Changing the side chains of a minibinder against a winged helix-turn-helix regulator

The target is a winged helix-turn-helix transcriptional regulator from Chloroflexota, possibly a single domain of that protein.

Target sequence: MPTGDETSPSPTQVEVISDLLHQITWGIRLDQLGTWSKALRGMAQLDLHILKLIAERPDIILKEICSELHIPNSTLTSAINRLEERGLLNRVISRRDRRSYGLALTTKGWEIKAEHDRVDQMIATKVIQALEGDEEVATLTTLLSKIVQHFE

Starting binder sequence: SEEDERNRRLLGKIISPLYKEFYNWRLDGVLTEGEYEEYTSPLFTRYEELVNSDEPVTEEEVKEFSAAYKKAVAEVEEIKRRR

Here is the predicted structure of the unmutated complex.
Amino acid sequence: MPTGDETSPSPTQVEVISDLLHQITWGIRLDQLGTWSKALRGMAQLDLHILKLIAERPDIILKEICSELHIPNSTLTSAINRLEERGLLNRVISRRDRRSYGLALTTKGWEIKAEHDRVDQMIATKVIQALEGDEEVATLTTLLSKIVQHFE
Amino acid sequence: SEEDERNRRLLGKIISPLYKEFYNWRLDGVLTEGEYEEYTSPLFTRYEELVNSDEPVTEEEVKEFSAAYKKAVAEVEEIKRRR
Repeated sequence: MPTGDETSPSPTQVEVISDLLHQITWGIRLDQLGTWSKALRGMAQLDLHILKLIAERPDIILKEICSELHIPNSTLTSAINRLEERGLLNRVISRRDRRSYGLALTTKGWEIKAEHDRVDQMIATKVIQALEGDEEVATLTTLLSKIVQHFE
Repeated sequence: SEEDERNRRLLGKIISPLYKEFYNWRLDGVLTEGEYEEYTSPLFTRYEELVNSDEPVTEEEVKEFSAAYKKAVAEVEEIKRRR
């Protein structure tokens, strides 16, 4: 029986949630988006997040990418090299930081970003289709939003 | 400048749907490869000119780019109705 704090997790609740998180990750292959699209094969999640940030904020500087993704400079530099080798982005002159470079997506980079968006929508649609009506979707959205804000 | 950074972000908000919508139209067969390139290449070229220029991006340039994008979308919507 709970002691008096109804928000305290029980061992059974922890176990159930842990199993569900694992099953969701594996079941929709959030760890391997190449199973959803051949165009995304071999793309690390970090690589896709970097492309997304550049697409959404064309003036973004490297310091901001490191801050947003919680990665060190060396990790970002390695990812940029990899993405440049694949022809997905180029180094350009930064207008905001004269001592560093900026980043610009190539046409191929924009197409990878578009494919990533398409896959994201497919996954979200599949999640919604597992639910029964707008009320369940609204409830899930509310609960997920609370969880996401807690991790921020 | 703050205005320049804001305008560059607005351009990004315009170009991102271009690749989402036109890319999907090509994938779905609404547009041929040639039509996809004819619509997207001028818009991407202009986007690159604006974001890589030494000059600040002006509000007028953003409005002109937005209008060019909307015109392209309207033309594709007409193609869809004819096919």

None of these binders has been made or tested, so all structures and binding effects are predictions.

The first variant carries I15L, in the binder's first helix, where Ile15 rests against the target's Trp110. If this swap is introduced, binding is predicted to improve. Leu15 meets the same tryptophan, while the binder's Val51 reaches the target's Pro58 and its Arg9 trades a salt bridge with target Asp59 for packing against Arg57. Leucine suits a helix better than isoleucine and may fit the indole ring more comfortably. This variant becomes the baseline, the design that further swaps build on.

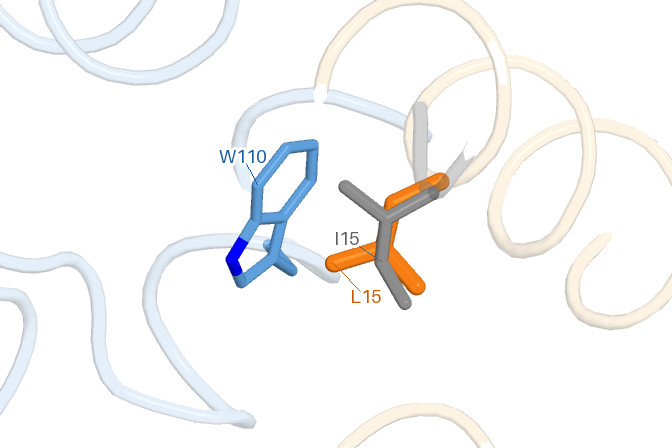
I15L beside the target's Trp110, with the old side chain in gray, the new one in orange and the target in blue. In every panel, a dashed line is a polar contact in that particular model; a bond that most other predictions lack is treated as absent in the text.

The next variant combines L15F, K20G, R26M and F44L. On the target, Leu15 touches Trp110, Lys20 grazes Ala114 and Gln121, Arg26 forms a salt bridge with Glu111, and Phe44, in the second helix, covers Thr106, Thr107 and Trp110. Put simply, these swaps are predicted to make the binder stick less tightly. Phe15 still meets the tryptophan, but Met26 loses the salt bridge, and Leu44 and Gly20 make only glancing contact. Any of the four could be responsible, and none is kept.

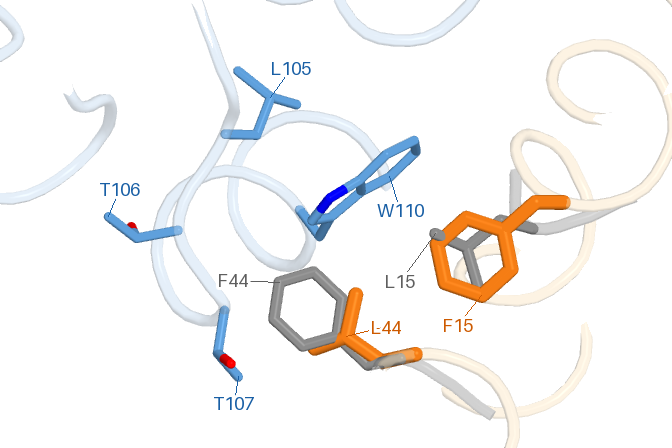
F44L and L15F with the target's Leu105, Thr106, Thr107 and Trp110.

L27A shortens a first-helix leucine that lies against the target's Arg118. Think of it as a predicted downgrade to binding. Ala27 hardly reaches the arginine, and although the binder's Asp28 gains a salt bridge to it, Val51 loses the target's Pro58. Position 27 probably needs enough hydrocarbon to cover the arginine's nonpolar stem. Leu27 stays.

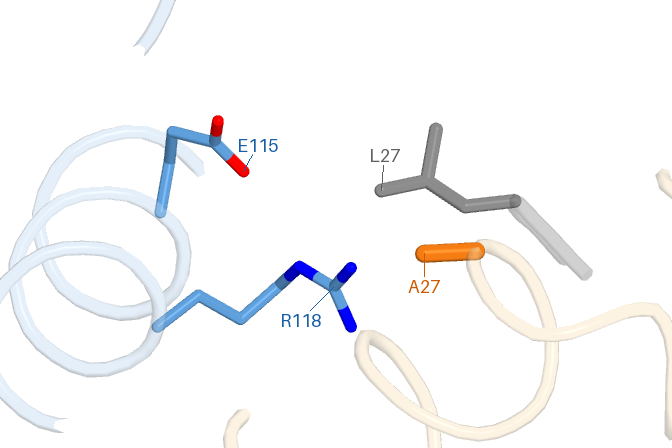
L27A with the target's Glu115 and Arg118.

G12A adds a methyl group to the first helix, where Gly12 brushes the target's Ala55 and Trp110. Here's the takeaway: modelled binding holds steady. Ala12 settles against the target's Pro58, but the binder's Val51 loses that proline, so one contact may simply replace another. The baseline keeps Gly12.

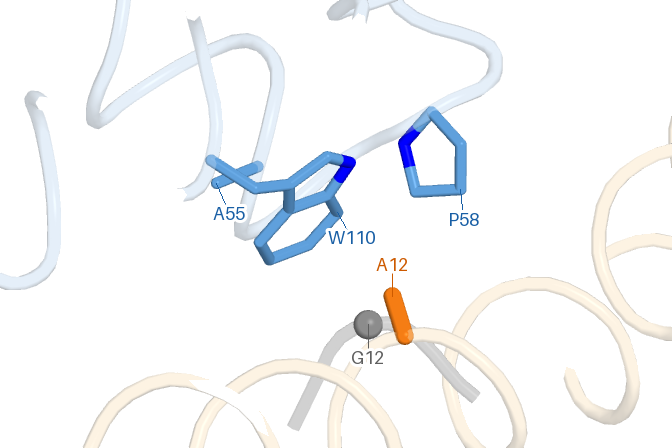
G12A with the target's Ala55, Pro58 and Trp110.

K20V replaces a first-helix lysine that only skims the target's Ala114 and Gln121. When introduced, it greatly impairs predicted binding. Val20 packs against that alanine, so the contacts do not explain the drop. A branched side chain may sit poorly in this helix, or the lysine's charge may matter. The swap is dropped.

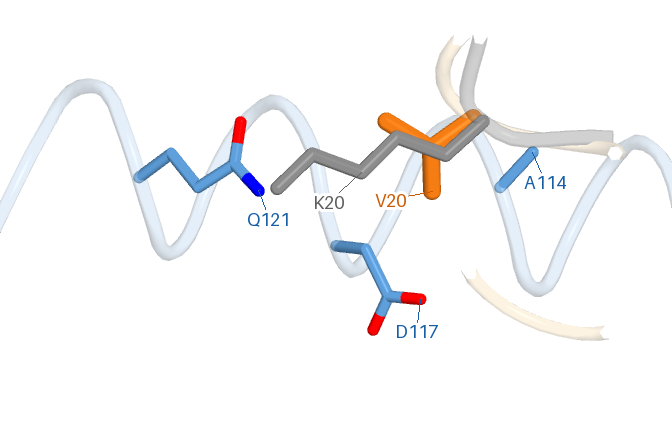
K20V with the target's Ala114, Asp117 and Gln121.

Another variant joins P17A, Y19F, L27V and F44M. Pro17 has no lasting contact with the target, Tyr19 lies on its Trp110 and Glu111, Leu27 on Arg118, and Phe44 on Thr106, Thr107 and Trp110. If these swaps are introduced, binding is expected to strengthen. Phe19 keeps the tyrosine's partners and adds Thr107, Val27 holds the arginine, and Met44 retains the tryptophan. Ala17 touches nothing on the target, and Val51 slips off its Pro58. A more nonpolar ring or a more regular helix could help, but this comparison cannot separate them. All four enter the baseline.

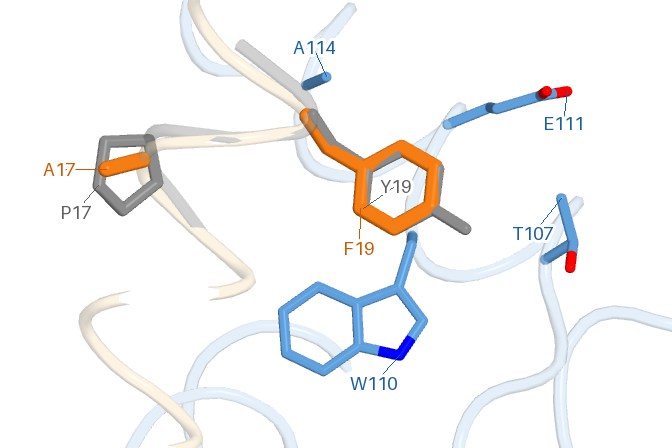
Y19F and P17A with the target's Thr107, Trp110, Glu111 and Ala114.

S16R and F19L come next, both in the first helix. Ser16 hydrogen-bonds to the target's Lys113, and Phe19 spans its Thr107, Trp110 and Glu111. Put simply, the pair is predicted to make the binder stick far less tightly. No reliable bound arrangement emerges, so there are no new contacts to read. Arginine could crowd or repel the target's lysine, and leucine lacks the ring's broad face. Neither is kept.

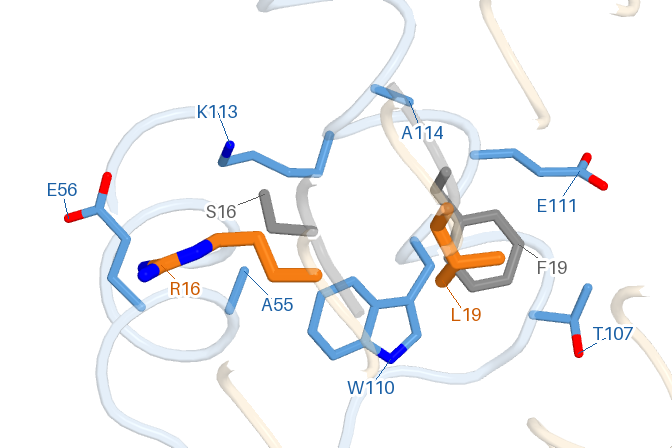
S16R and F19L with target residues including Thr107, Trp110, Glu111 and Lys113.

G12A returns on the current baseline, where Gly12 lightly touches the target's Ala55, Pro58 and Trp110. Think of it here as a predicted upgrade. Ala12 again packs against the proline, now with no contact lost elsewhere. The binder's Val51 has already left that spot, so the methyl group may be a net addition this time, and alanine also tends to steady a helix. A swap's value can depend on the sequence around it. Ala12 joins the baseline.

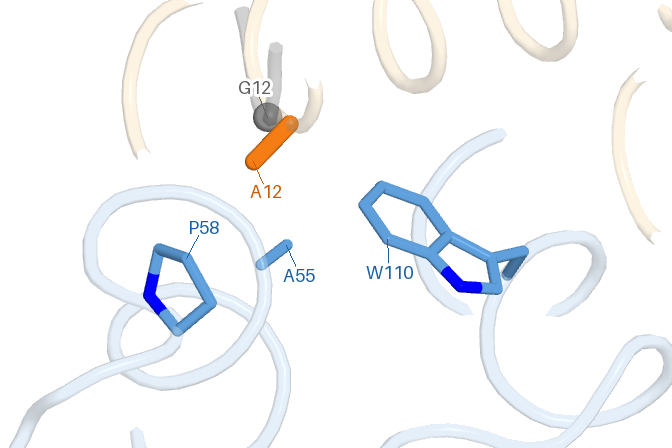
G12A with the target's Ala55, Pro58 and Trp110.

Y39F removes a hydroxyl from a second-helix tyrosine that has no regular partner on the target. The takeaway is that predicted binding stays about level. Phe39 also stays clear of the target, so the hydroxyl presumably matters little to the interface. Tyr39 remains.

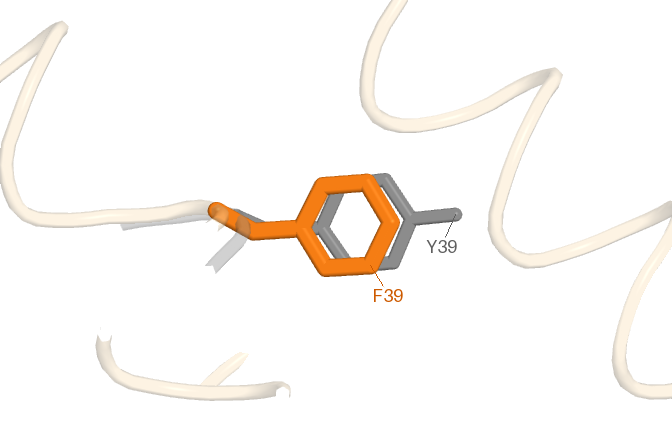
Y39F, with no target residue near enough to draw.

The following variant makes R8S, S16V, F19L and K20M in the first helix. On the target, Arg8 lies against the like-charged Arg95, Ser16 bonds to Lys113, Phe19 covers Thr107, Trp110 and Glu111, and Lys20 grazes Ala114 and Gln121. When introduced together, these swaps severely impair predicted binding, and the binder finds no dependable placement. F19L has now appeared twice with this result, which makes it a suspect, but position 16 changes both times too. The baseline stands.

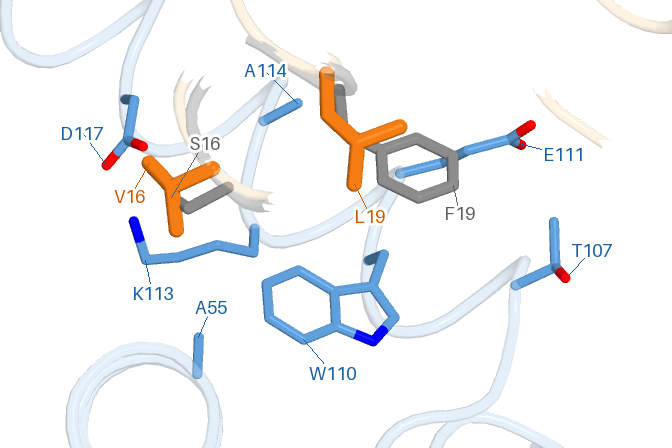
F19L and S16V with target residues including Thr107, Trp110, Glu111 and Lys113.

A17P restores the original proline at a position where Ala17 makes no sustained target contact. If it is introduced, binding is predicted to weaken. Pro17 makes none either, so the effect is probably indirect: proline lacks a backbone amide hydrogen and can bend the helix that presents Leu15, Ser16 and Phe19. This reversal suggests that P17A contributes to the earlier four-swap gain. Ala17 stays.

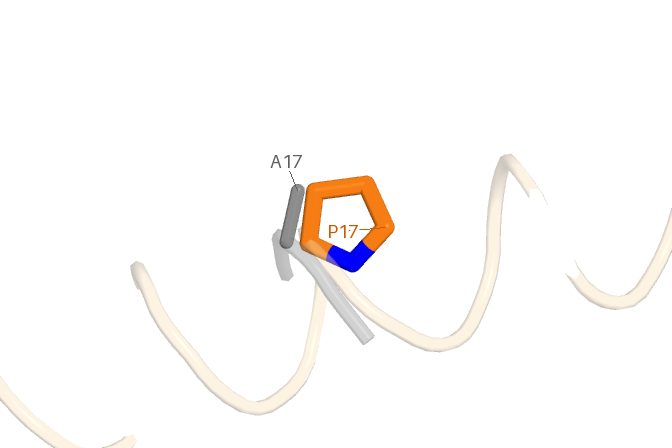
A17P, with no target residue near enough to draw.

N24T and V51M alter the first and second helices respectively. Asn24 just brushes the target's Arg118, and Val51 now has no consistent contact. Put simply, the pair is expected to make the binder stick more tightly. Thr24 remains at the arginine's fringe, while the longer Met51 reaches the target's Pro58. That nonpolar contact is a plausible cause, though neither swap is tried alone. Both enter the baseline.

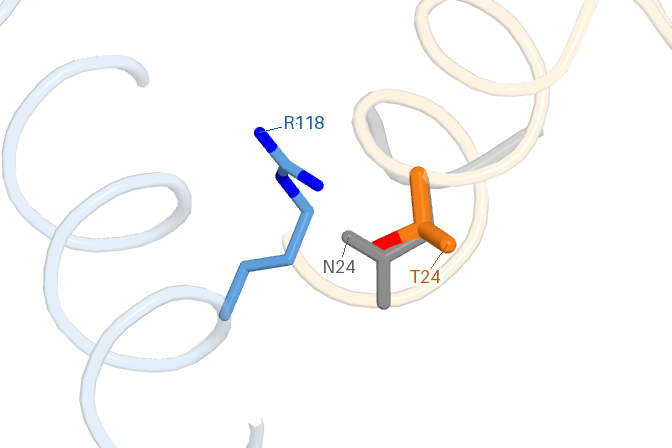
N24T beside the target's Arg118.

E38G and K63E change residues in the second and third helices, neither of which engages the target. Think of them as neutral for predicted binding. Gly38 and Glu63 remain out of contact too, which probably explains why even a charge reversal passes unnoticed. They are not kept.

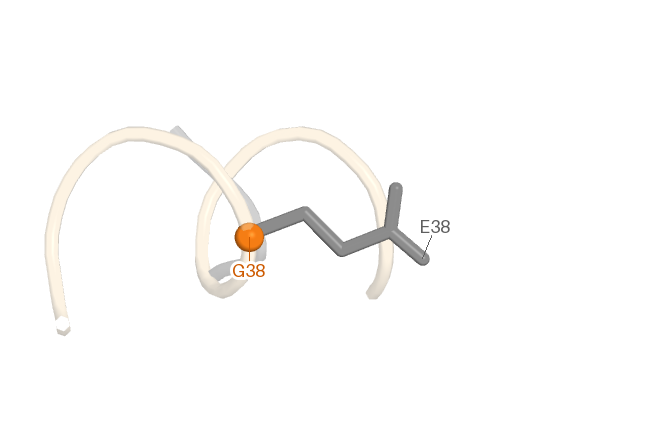
E38G, with no target residue near enough to draw.

A further variant carries S1G, T24N, V27L and E61Q. Ser1 and Glu61 have no stable target contacts, while Thr24 skims the target's Arg118 and Val27 rests on it. The takeaway is that modelled binding hardly moves. Asn24 and Leu27 reproduce those contacts, and Gly1 and Gln61 add none. Either valine or leucine seems adequate at 27, and the tolerance of Asn24 hints that Met51 matters more than Thr24. The baseline is unchanged.

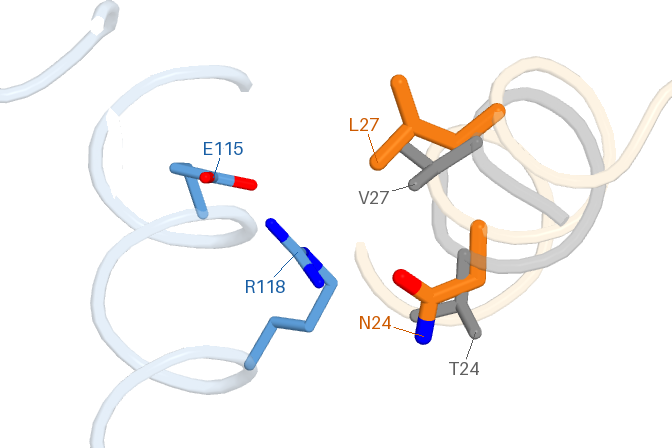
V27L and T24N with the target's Glu115 and Arg118.

S16G is paired with D54K. Ser16 now touches the target's Trp110 as well as bonding to Lys113, and Asp54, in a loop, grazes the target's Arg95. When introduced, the pair has little effect on predicted binding. Gly16 loses the hydrogen bond and most of the packing, and Lys54 stays peripheral. The target's arginine loses a salt bridge with the binder's Asp4 but gains a backbone hydrogen bond with Met51. The serine's bond therefore looks dispensable. Neither swap is kept.

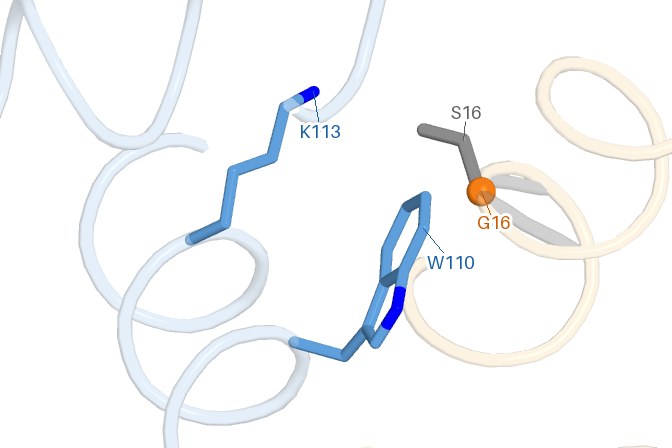
S16G with the target's Trp110 and Lys113.

R8S is tried alone, removing the arginine that packs against the target's similarly charged Arg95. If it is introduced, binding is expected to stay about the same. Ser8 only skims the target's Pro58 and Arg95, and the binder's Met51 gains a backbone hydrogen bond to that arginine. Relief from repulsion may offset the lost packing. Arg8 remains.

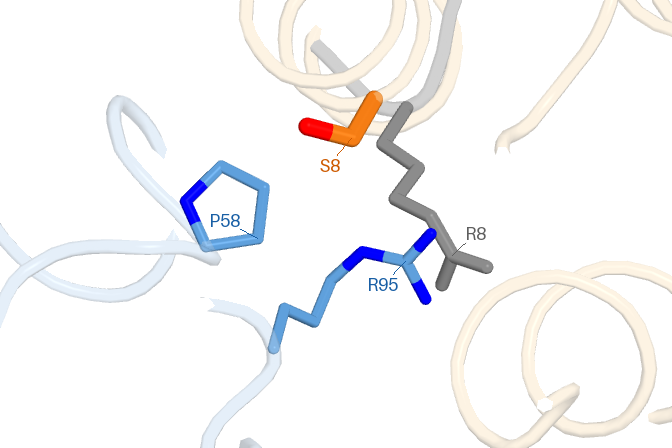
R8S with the target's Pro58 and Arg95.

L15A trims the leucine that sits on the target's Trp110. Put simply, it is predicted to make the binder stick much less tightly. Ala15 still touches the ring, and the binder's Glu48 gains hydrogen bonds to target Thr107, while Ser16 loses its bond to target Lys113. A methyl group probably leaves unfilled much of the space that leucine occupies, so merely keeping a contact is not enough. Leu15 stays.

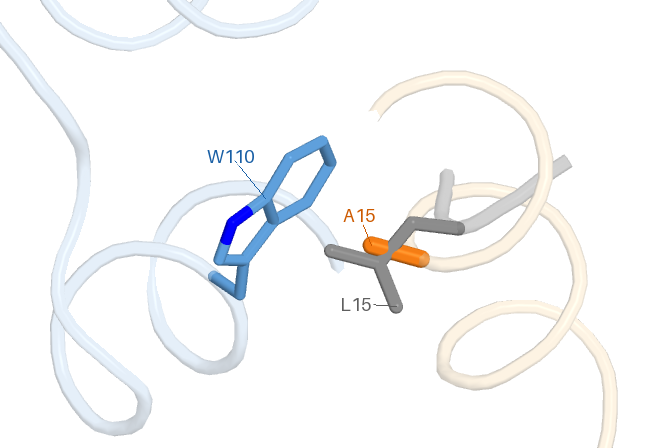
L15A beside the target's Trp110.

R8Q comes with V27L. Arg8 lies along the target's Arg95, and Val27 along its Arg118. Think of this pair as neutral for modelled binding. Gln8 keeps the packing without the charge, and Leu27 takes over the valine's role. The binder's Leu50, Met51 and Glu55 gain backbone hydrogen bonds with target Arg95, while Ser16 loses its packing on Trp110. The like charges at position 8 evidently cost little overall. The baseline stands.

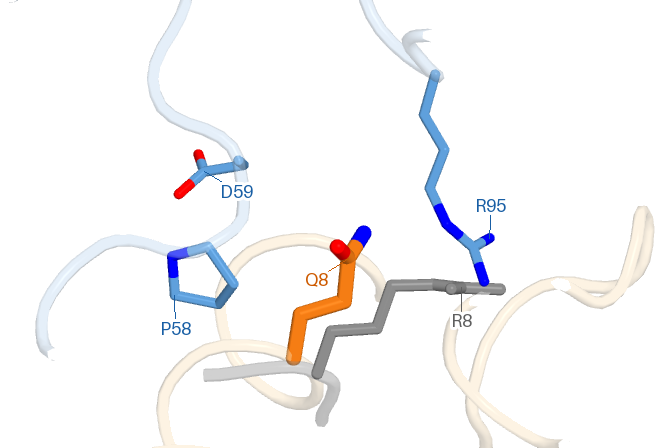
R8Q with the target's Pro58, Asp59 and Arg95.

Another variant combines S16A, F19M, V27N and Y36R. On the target, Ser16 meets Trp110 and Lys113, Phe19 covers Thr107, Trp110 and Glu111, Val27 rests on Arg118, and Tyr36, in the second helix, packs against and hydrogen-bonds to Glu111. The takeaway is that predicted binding deteriorates sharply. The binder shifts, placing Ala16 against the target's Glu56 and Pro58. Met19 keeps only the tryptophan, Asn27 bonds to the backbone of target Ala114, Arg36 finds no lasting partner, and Tyr23 loses the target's Glu115. Removing two aromatic rings and a nonpolar contact may unseat the binder, though no single swap can be blamed. None is kept.

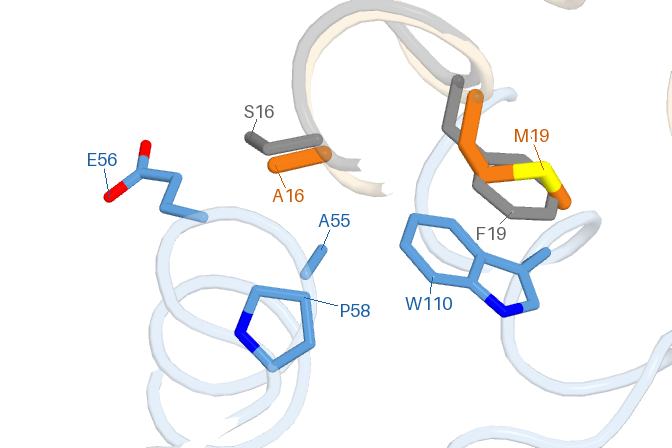
S16A and F19M, with the old binder laid onto the new pose, beside the target's Ala55, Glu56, Pro58 and Trp110.

The best design overall is the baseline carrying G12A, I15L, P17A, Y19F, N24T, L27V, F44M and V51M. It is predicted to bind far better than the starting binder, with a confidently modelled interface.

Final binder sequence: SEEDERNRRLLAKILSALFKEFYTWRVDGVLTEGEYEEYTSPLMTRYEELMNSDEPVTEEEVKEFSAAYKKAVAEVEEIKRRR

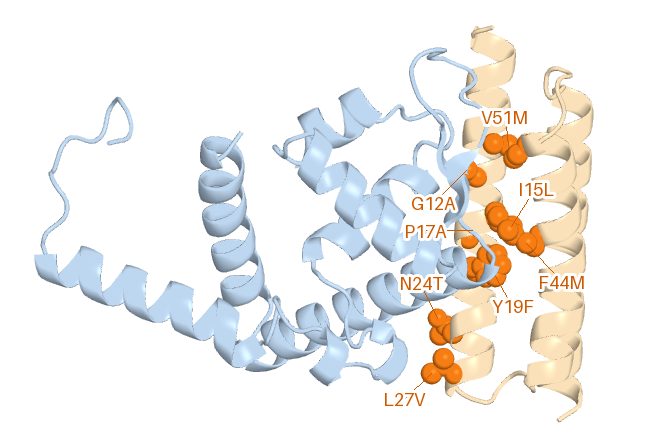
The whole final complex, with the target in pale blue, the binder in pale orange and the side chains that differ from the start as orange spheres.

The predictions favor a binder that surrounds the target's Trp110 with substantial nonpolar side chains, here Leu15, Phe19, Met44 and Tyr47. Leucine is the best supported choice at 15, ahead of isoleucine and well ahead of alanine. An aromatic ring looks advisable at 19, since every variant without one fares far worse, although each carries other swaps. On either side of this core, the models favor nonpolar cover for the target's Pro58, from Ala12 and Met51, and valine or leucine at 27 against its Arg118.

Polar contacts complete the modelled interface. The binder's Arg26 and Tyr36 hold the target's Glu111, and Tyr23 packs along the same target helix and bonds to Glu115. These are sensible to retain, though none is changed on its own. Position 16 tolerates the small serine or glycine, while positions 8 and 54, near the target's Arg95, appear forgiving, and the tested swaps at 38, 39, 61 and 63 change little.

The predictions argue against proline at 17, alanine at 15 or 27, and valine at 20, where lysine is the safest choice. They also give reason for caution with larger side chains at 16. Above all, they favor a regular first helix that holds well-fitted nonpolar groups against the target's Trp110 and Pro58.